Stepwise edits to a minibinder against a Natrialba TRAM domain-containing protein

The target is a TRAM domain-containing protein from Natrialba.

Target sequence: MTAIRDELAIAVGVGDRFCVEVAQCEGTLVATHPREGSPLDIAVVEGIDQLEGVPATPVEVEIEPRIVEDYVVGRLVAVDCSTPDLP

Starting binder sequence: SSSDEELDEIAEQLYEIVSRKGDELKAKVKKAMEAQEQQSASSEALKRLLKKLKIFARFLQKLRKYFFHD

Computed backbone of the complex, before any changes:
């Protein structure tokens, strides 16, 4: 059970950081989850107070252990991606 | 994580969401297969849907093991 719980968290990427392109969907910044195994996309709803609009370039987001409205919650950690390569 | 309760809540939410979105995806695959039989859609669209359905099915199988010990 614990191992399966860990697999679920890993597949969704809880605690991991990703470089993602965001778009506005009904007032919310959303991003396609870059990890193919994840069933959920990302809602970037934390750490966004300093944004003046929809970022035009990919941003760095950390996945939180929380889900809202069929999205996993992401926290904005940087407006510039420092690691554009994905495995 | 510092909280097993957070991960358990995530797992419960994932089970509901993946079950519902999985059913929606099955319906989309059915429509795409019907459209391909009528030569009105590309095989690439169907391939993408089938790949996504496989991902959801594998994830749902893991969730069922987590909750029901199958």
């Amino acid at each position: 059970m614990t191992a399966i719980r860990d697999e679920l968290a890993i597949a969704v990427g809880v605690g991991d950081r990703f470089c993602v392109e965001v778009a506005q969907c009904e007032g919310t910044l959303v991003a396609t989850h870059p990890r193919e195994g994840s069933p959920l996309d990302i809602a970037v709803v934390e750490g966004i107070d300093q944004l003046e609009g929809v970022p035009a370039t990919p941003v760095e987001v950390e996945i939180e252990p929380r889900i809202v409205e069929d999205y996993v919650v992401g926290r904005l950690v940087a407006v510039d991606c420092s690691t554009p390569d994905l495995p | 994580s510092s909280s097993d309760e957070e991960l358990d809540e995530i797992a419960e939410q994932l089970y509901e969401i993946v079950s519902r979105k999985g059913d929606e995806l099955k319906a989309k695959v059915k429509k795409a297969m019907e459209a391909q039989e009528q030569q009105s859609a590309s095989s690439e669209a169907l391939k993408r849907l089938l790949k996504k359905l496989k991902i959801f099915a594998r994830f749902l199988q893991k969730l069922r093991k987590y909750f029901f010990h199958d």

Every structure and outcome below reflects a computational model's view of the interface, and none is a laboratory measurement.

Step 1 applies D8A/I10H to the starting binder, the first baseline, and comes out behind in the prediction. Binder D8 forms a salt bridge with target R5, and I10 rests against target P65, R66 and I67. The variant cannot be placed reliably, perhaps because it both removes a charge pair and makes a nonpolar contact more polar.

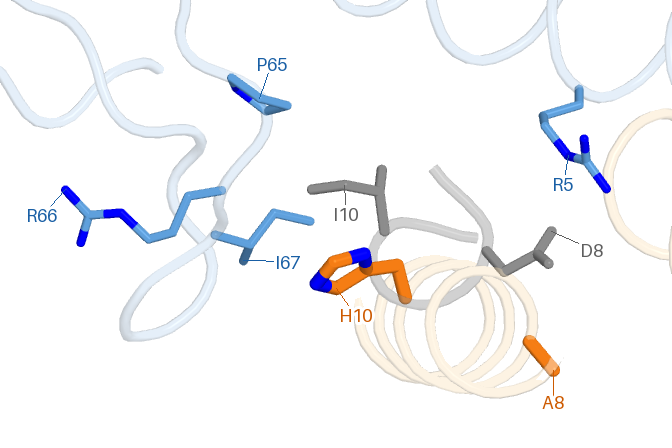
D8A/I10H laid onto the earlier pose near target R5, P65, R66 and I67, with old side chains gray, new ones orange and target residues blue. Throughout, dashed lines are the polar contacts of just the one model drawn; the discussion ignores those that don't recur across predictions.

Step 2, L7V/F67K, has weaker predicted binding. Binder L7 lies against target R5, whereas F67 has no consistent partner. The variant's position is uncertain, but valine is shorter and less suited to a helix, and lysine might disturb the binder's own packing.

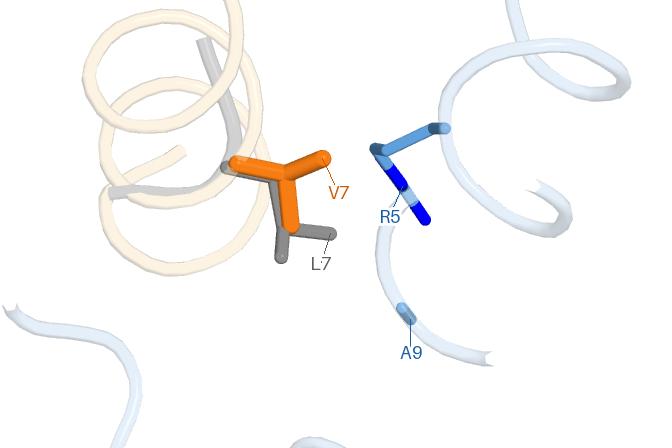
L7V beside target R5 and A9.

Step 3, A11F/K51R, comes out far ahead in the prediction and becomes the baseline. Binder A11 only grazes target L8, while F11 packs against L8 and A9, plausibly filling a hydrophobic gap beside the target helix. R51 trades a salt bridge with target E36 for a glancing contact. This suggests that F11 drives the gain, although the edits are not separated.

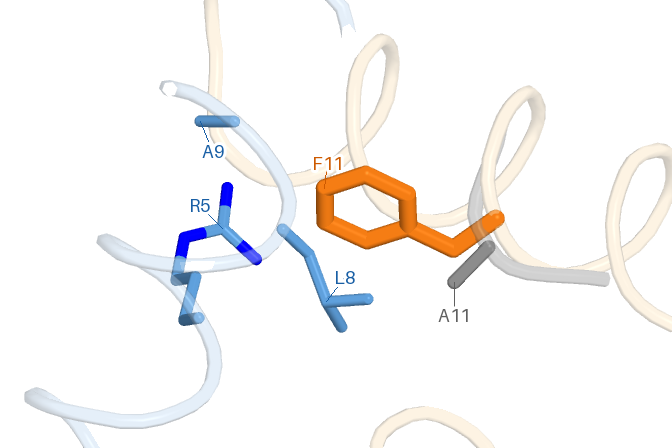
A11F beside target R5, L8 and A9.

Step 4, E6F/I55H, is predicted to be damaging. Binder position 6 still meets target P65, and position 55 still meets target E36 and G37, so the contacts do not explain the decline.

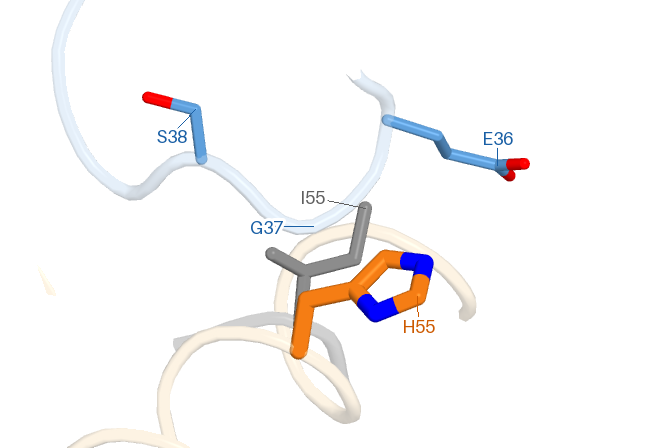
I55H beside target E36, G37 and S38.

With R51Q/L63A in step 5, predicted binding is much weaker. Binder R51 only brushes target E36, but L63 helps cover target L8. No dependable arrangement emerges, and trimming that hydrophobic cover to a methyl group seems the likelier cause.

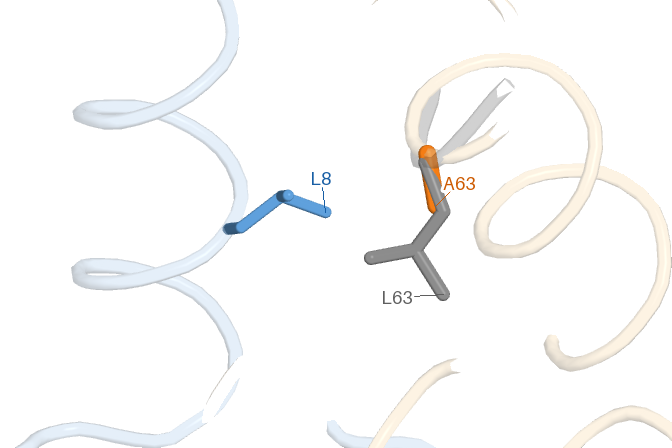
L63A beside target L8.

Step 6, I17N/L63I, falls far behind in the prediction. Binder I17 sits against target I67 and D70, and L63 against target L8. Asparagine makes the first site polar, while isoleucine moves a branch toward the backbone at the second. Either could explain why the variant finds no settled position.

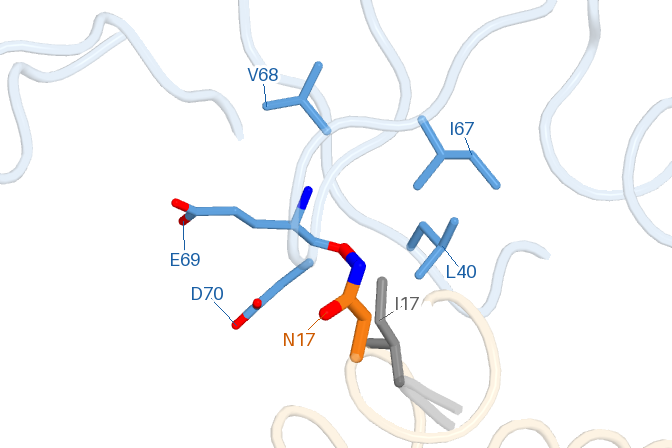
I17N near target L40, I67 and D70.

Step 7, I17L/K62E, is expected to give a much weaker binder. Binder K62 lies along target E7 and L8 and forms a salt bridge with E7, so glutamate would replace attraction with repulsion. Leucine may also fit differently against target I67 and D70. The complex is too uncertain to distinguish these effects.

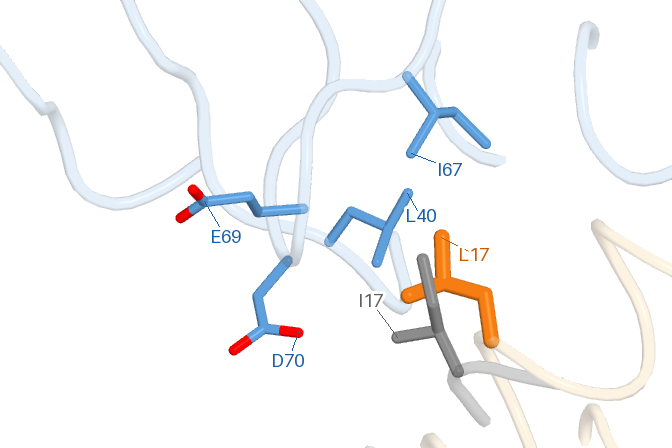
I17L near target L40, I67 and D70.

In step 8, Q13A/R20N weakens predicted binding. Binder position 13 skims target I67 with either side chain. The clearer change is at target D70, which loses its salt bridge with binder R20 and its contact with I17. Binder K21 takes up a bridge to D70, apparently without making up the loss.

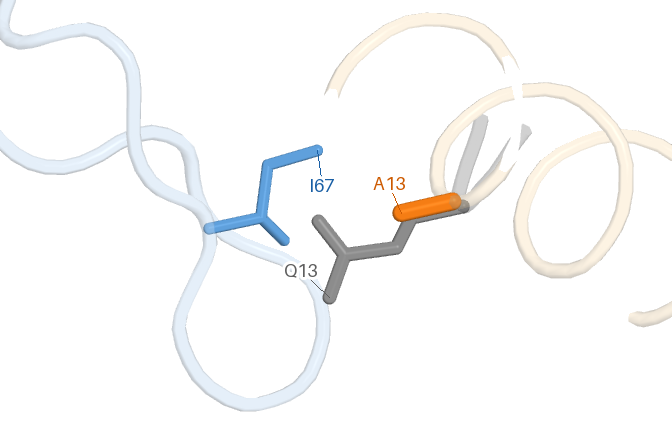
Q13A beside target I67.

Step 9, E34K/K52R/I55V/K62L, is predicted to be advantageous, and all four edits join the baseline. Binder K52 has no stable partner, but R52 lies against target P39 and hydrogen bonds to the backbone of S38 and P39, a role suited to arginine's several donors. Binder L62 adds contact with target I4, while binder R58 takes over the salt bridge to target E7. V55 keeps its neighbors, target E36 and G37, and K34 makes no lasting contact. The gain cannot be assigned to one edit.

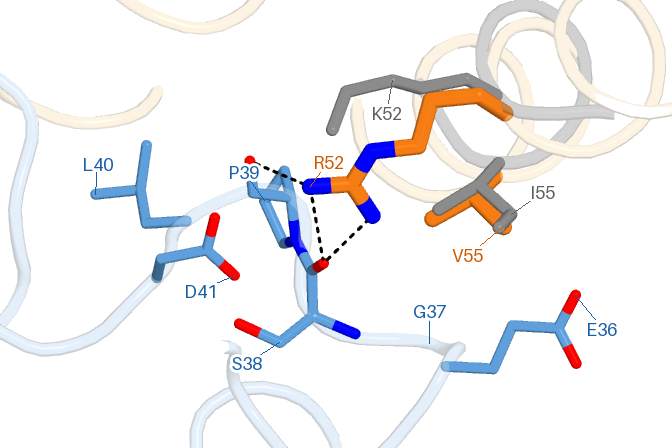
K52R/I55V along the target loop from E36 to D41.

Step 10, E5A/I10F, is predicted to be tolerated, leaving the baseline unchanged. Binder position 5 has no regular partner in either form. F10 retains target P65, R66 and I67 and also reaches V12, V14 and V72, but binder L7 loses target V14. The broader contact brings no evident benefit here.

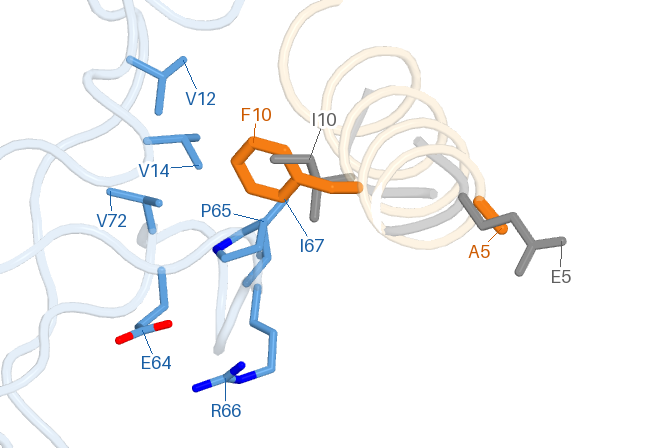
E5A/I10F with target V12, V14, P65, I67 and V72.

Step 11, L7M/I10F, comes out level in the prediction and is not retained. F10 again spreads across the same patch. The flexible M7 keeps target V14 and adds R5 and P65, and binder E6 gains a salt bridge with target R66. Extra contacts evidently need not improve a design.

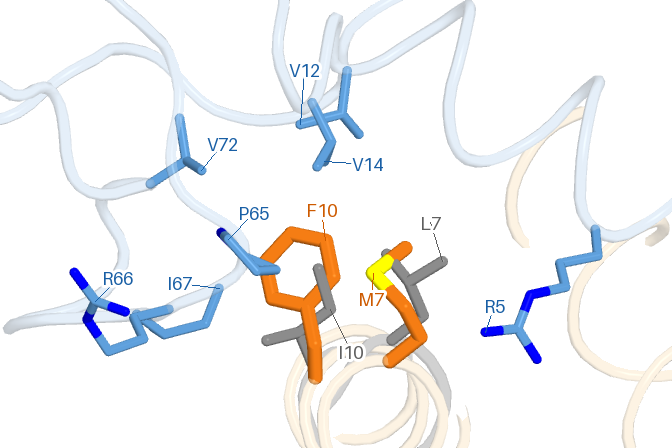
L7M/I10F with target R5, V12, V14, P65 and V72.

Step 12, F11K/L14I/R52H/F59V, is predicted to be severely damaging. In the baseline, F11 covers target L8 and A9, L14 meets target L40 and I67, R52 bonds to the target loop backbone, and F59 spans target L8, A11, V12 and P39. The variant has no reliable placement. Losing two aromatic rings and putting a charge beside target L8 are plausible causes, but the effects are entangled.

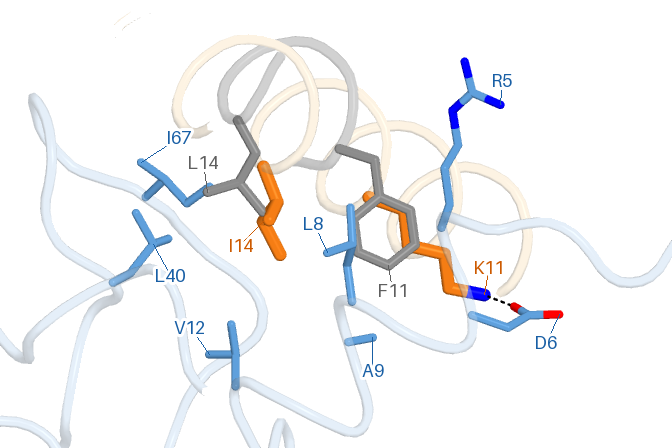
F11K/L14I near target L8, A9, L40 and I67.

For step 13, S2F/F11Q, predicted binding is far weaker. F2 makes new contacts with target V14 and G15, while Q11 keeps target L8 but loses A9. Binder V55 and H69 also part from target E36 and M1, respectively. Together with steps 3 and 12, this suggests that binder position 11 needs a large nonpolar side chain.

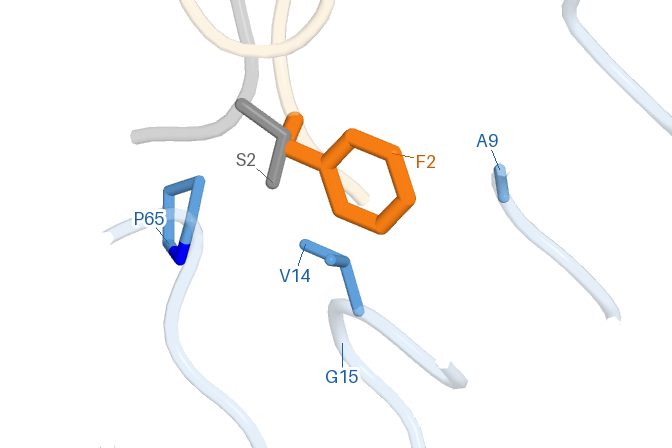
S2F near target V14, G15 and P65.

Step 14, S2P/I10F, is expected to give a stronger binder and becomes the baseline. Unlike serine, P2 rests on target P65, and F10 again extends to target V12, V14 and V72. Binder E6 releases target P65, and L7 releases target V14. Since I10F gives no gain in steps 10 and 11, the rigid proline just ahead of the first helix may matter, alone or together with F10.

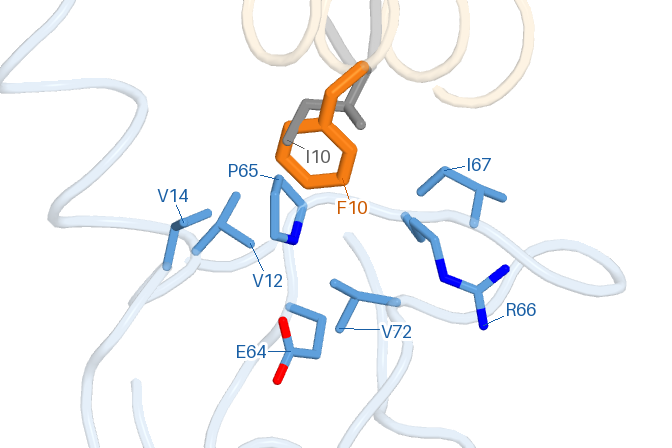
I10F among target V12, V14, P65, R66, I67 and V72.

Step 15, L7S/F59M, comes out behind in the prediction. S7 exchanges packing against target R5 for a hydrogen bond, and M59 loses target V12, which binder L14 picks up. Binder P2, D4 and F10 lose packing with target P65, R5 and V72, respectively, and binder E16 approaches the like-charged target D70. These scattered changes suggest a less favorable seating of the binder.

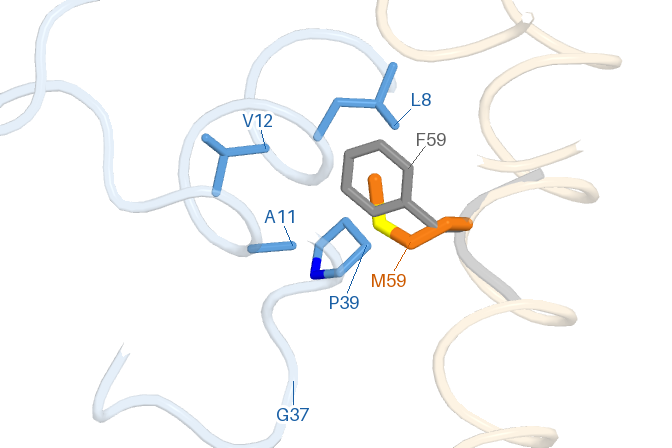
F59M near target L8, A11, V12 and P39.

In step 16, L14H/L62F makes predicted binding much weaker. Binder L14 sits against target L40 and I67, and L62 against target E7 and L8. A rigid ring might crowd either site, although the variant's position is too doubtful to show this.

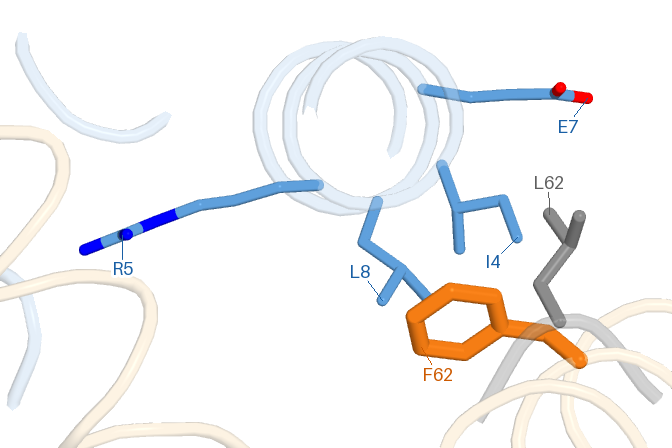
L62F laid onto the earlier pose near target I4, R5, E7 and L8.

Step 17, L7M/F59T, leaves predicted binding about the same, so the baseline stands. T59 keeps only target P39, giving up L8, A11 and V12, and binder F11 loses target A9. M7 adds target V14 and P65, and binder V55 gains target P39. These gains may compensate, or the ring at 59 may matter less than its contacts imply.

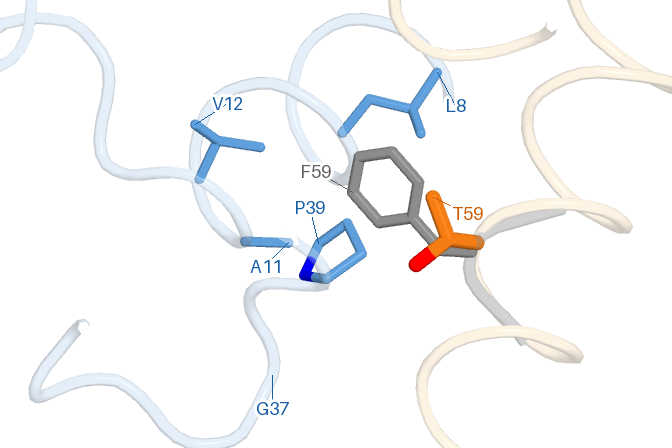
F59T near target L8, A11, V12 and P39.

Step 18, D4T/L14S, is predicted to be tolerated but is not carried forward. T4 replaces the salt bridge to target R5 with a hydrogen bond. S14 scarcely reaches target L40 and I67, while binder V18 replaces K21 against L40. Leucine thus appears dispensable at 14, and the losses in steps 12 and 16 may reflect side-chain shape or the accompanying edits.

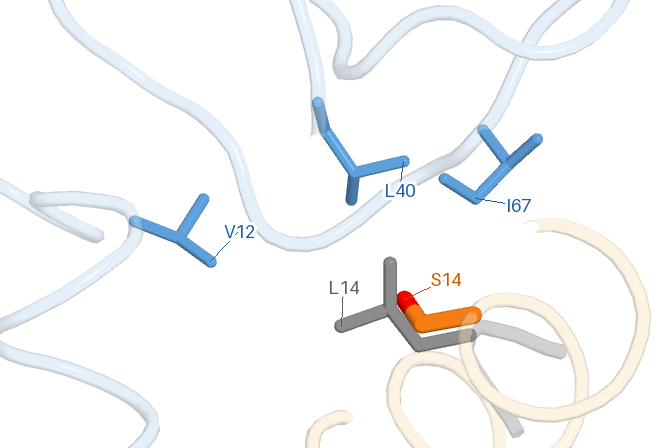
L14S near target V12, L40 and I67.

Step 19, L7F/I17V, is expected to yield a weaker binder. F7 adds target M1 and V14 to its contact with R5, but the shorter V17 loses target I67 while keeping L40 and D70. That loss may be responsible, though excess bulk at position 7 cannot be excluded.

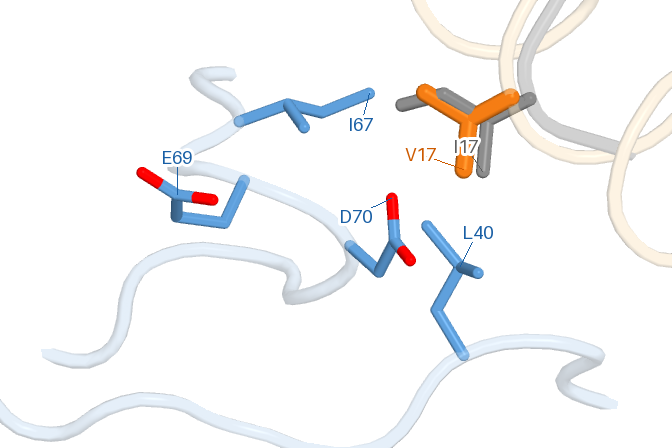
I17V near target L40, I67 and D70.

The best design is the baseline from step 14. It carries S2P/I10F/A11F/E34K/K51R/K52R/I55V/K62L, has a confidently modelled interface and comes out far ahead of the start in the prediction.

Final binder sequence: SPSDEELDEFFEQLYEIVSRKGDELKAKVKKAMKAQEQQSASSEALKRLLRRLKVFARFLQLLRKYFFHD

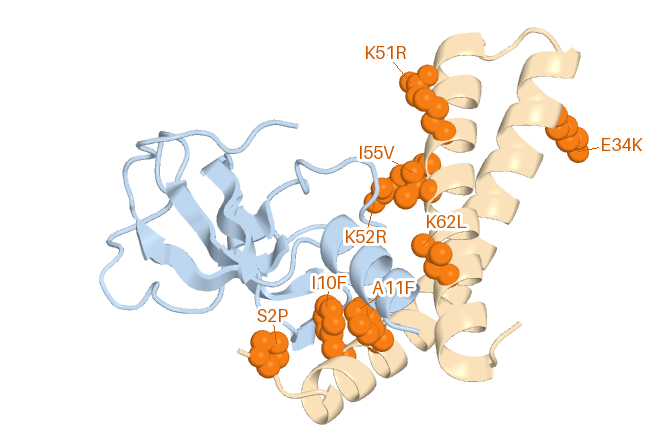
The final complex, with the target pale blue, the binder pale orange and side chains that differ from the start as orange spheres.

The predictions favor hydrophobic cover around target L8 and A9, supplied by phenylalanine at binder position 11 and leucines at 62 and 63. Along target P65 to I67, they favor binder P2 together with F10, and isoleucine at 17. Binder arginines provide the preferred polar contacts: R20 with target D70, R58 with target E7, and R52 with the backbone of target S38 and P39. Because the edits come in groups, these assignments remain inferences.

Binder positions 4, 14 and 59 can accept small polar residues in the combinations tried, and position 7 accepts methionine. The predictions argue against polar or charged residues at 11, glutamate or a bulky ring at 62, and the replacements tried for I17, R20 and L63.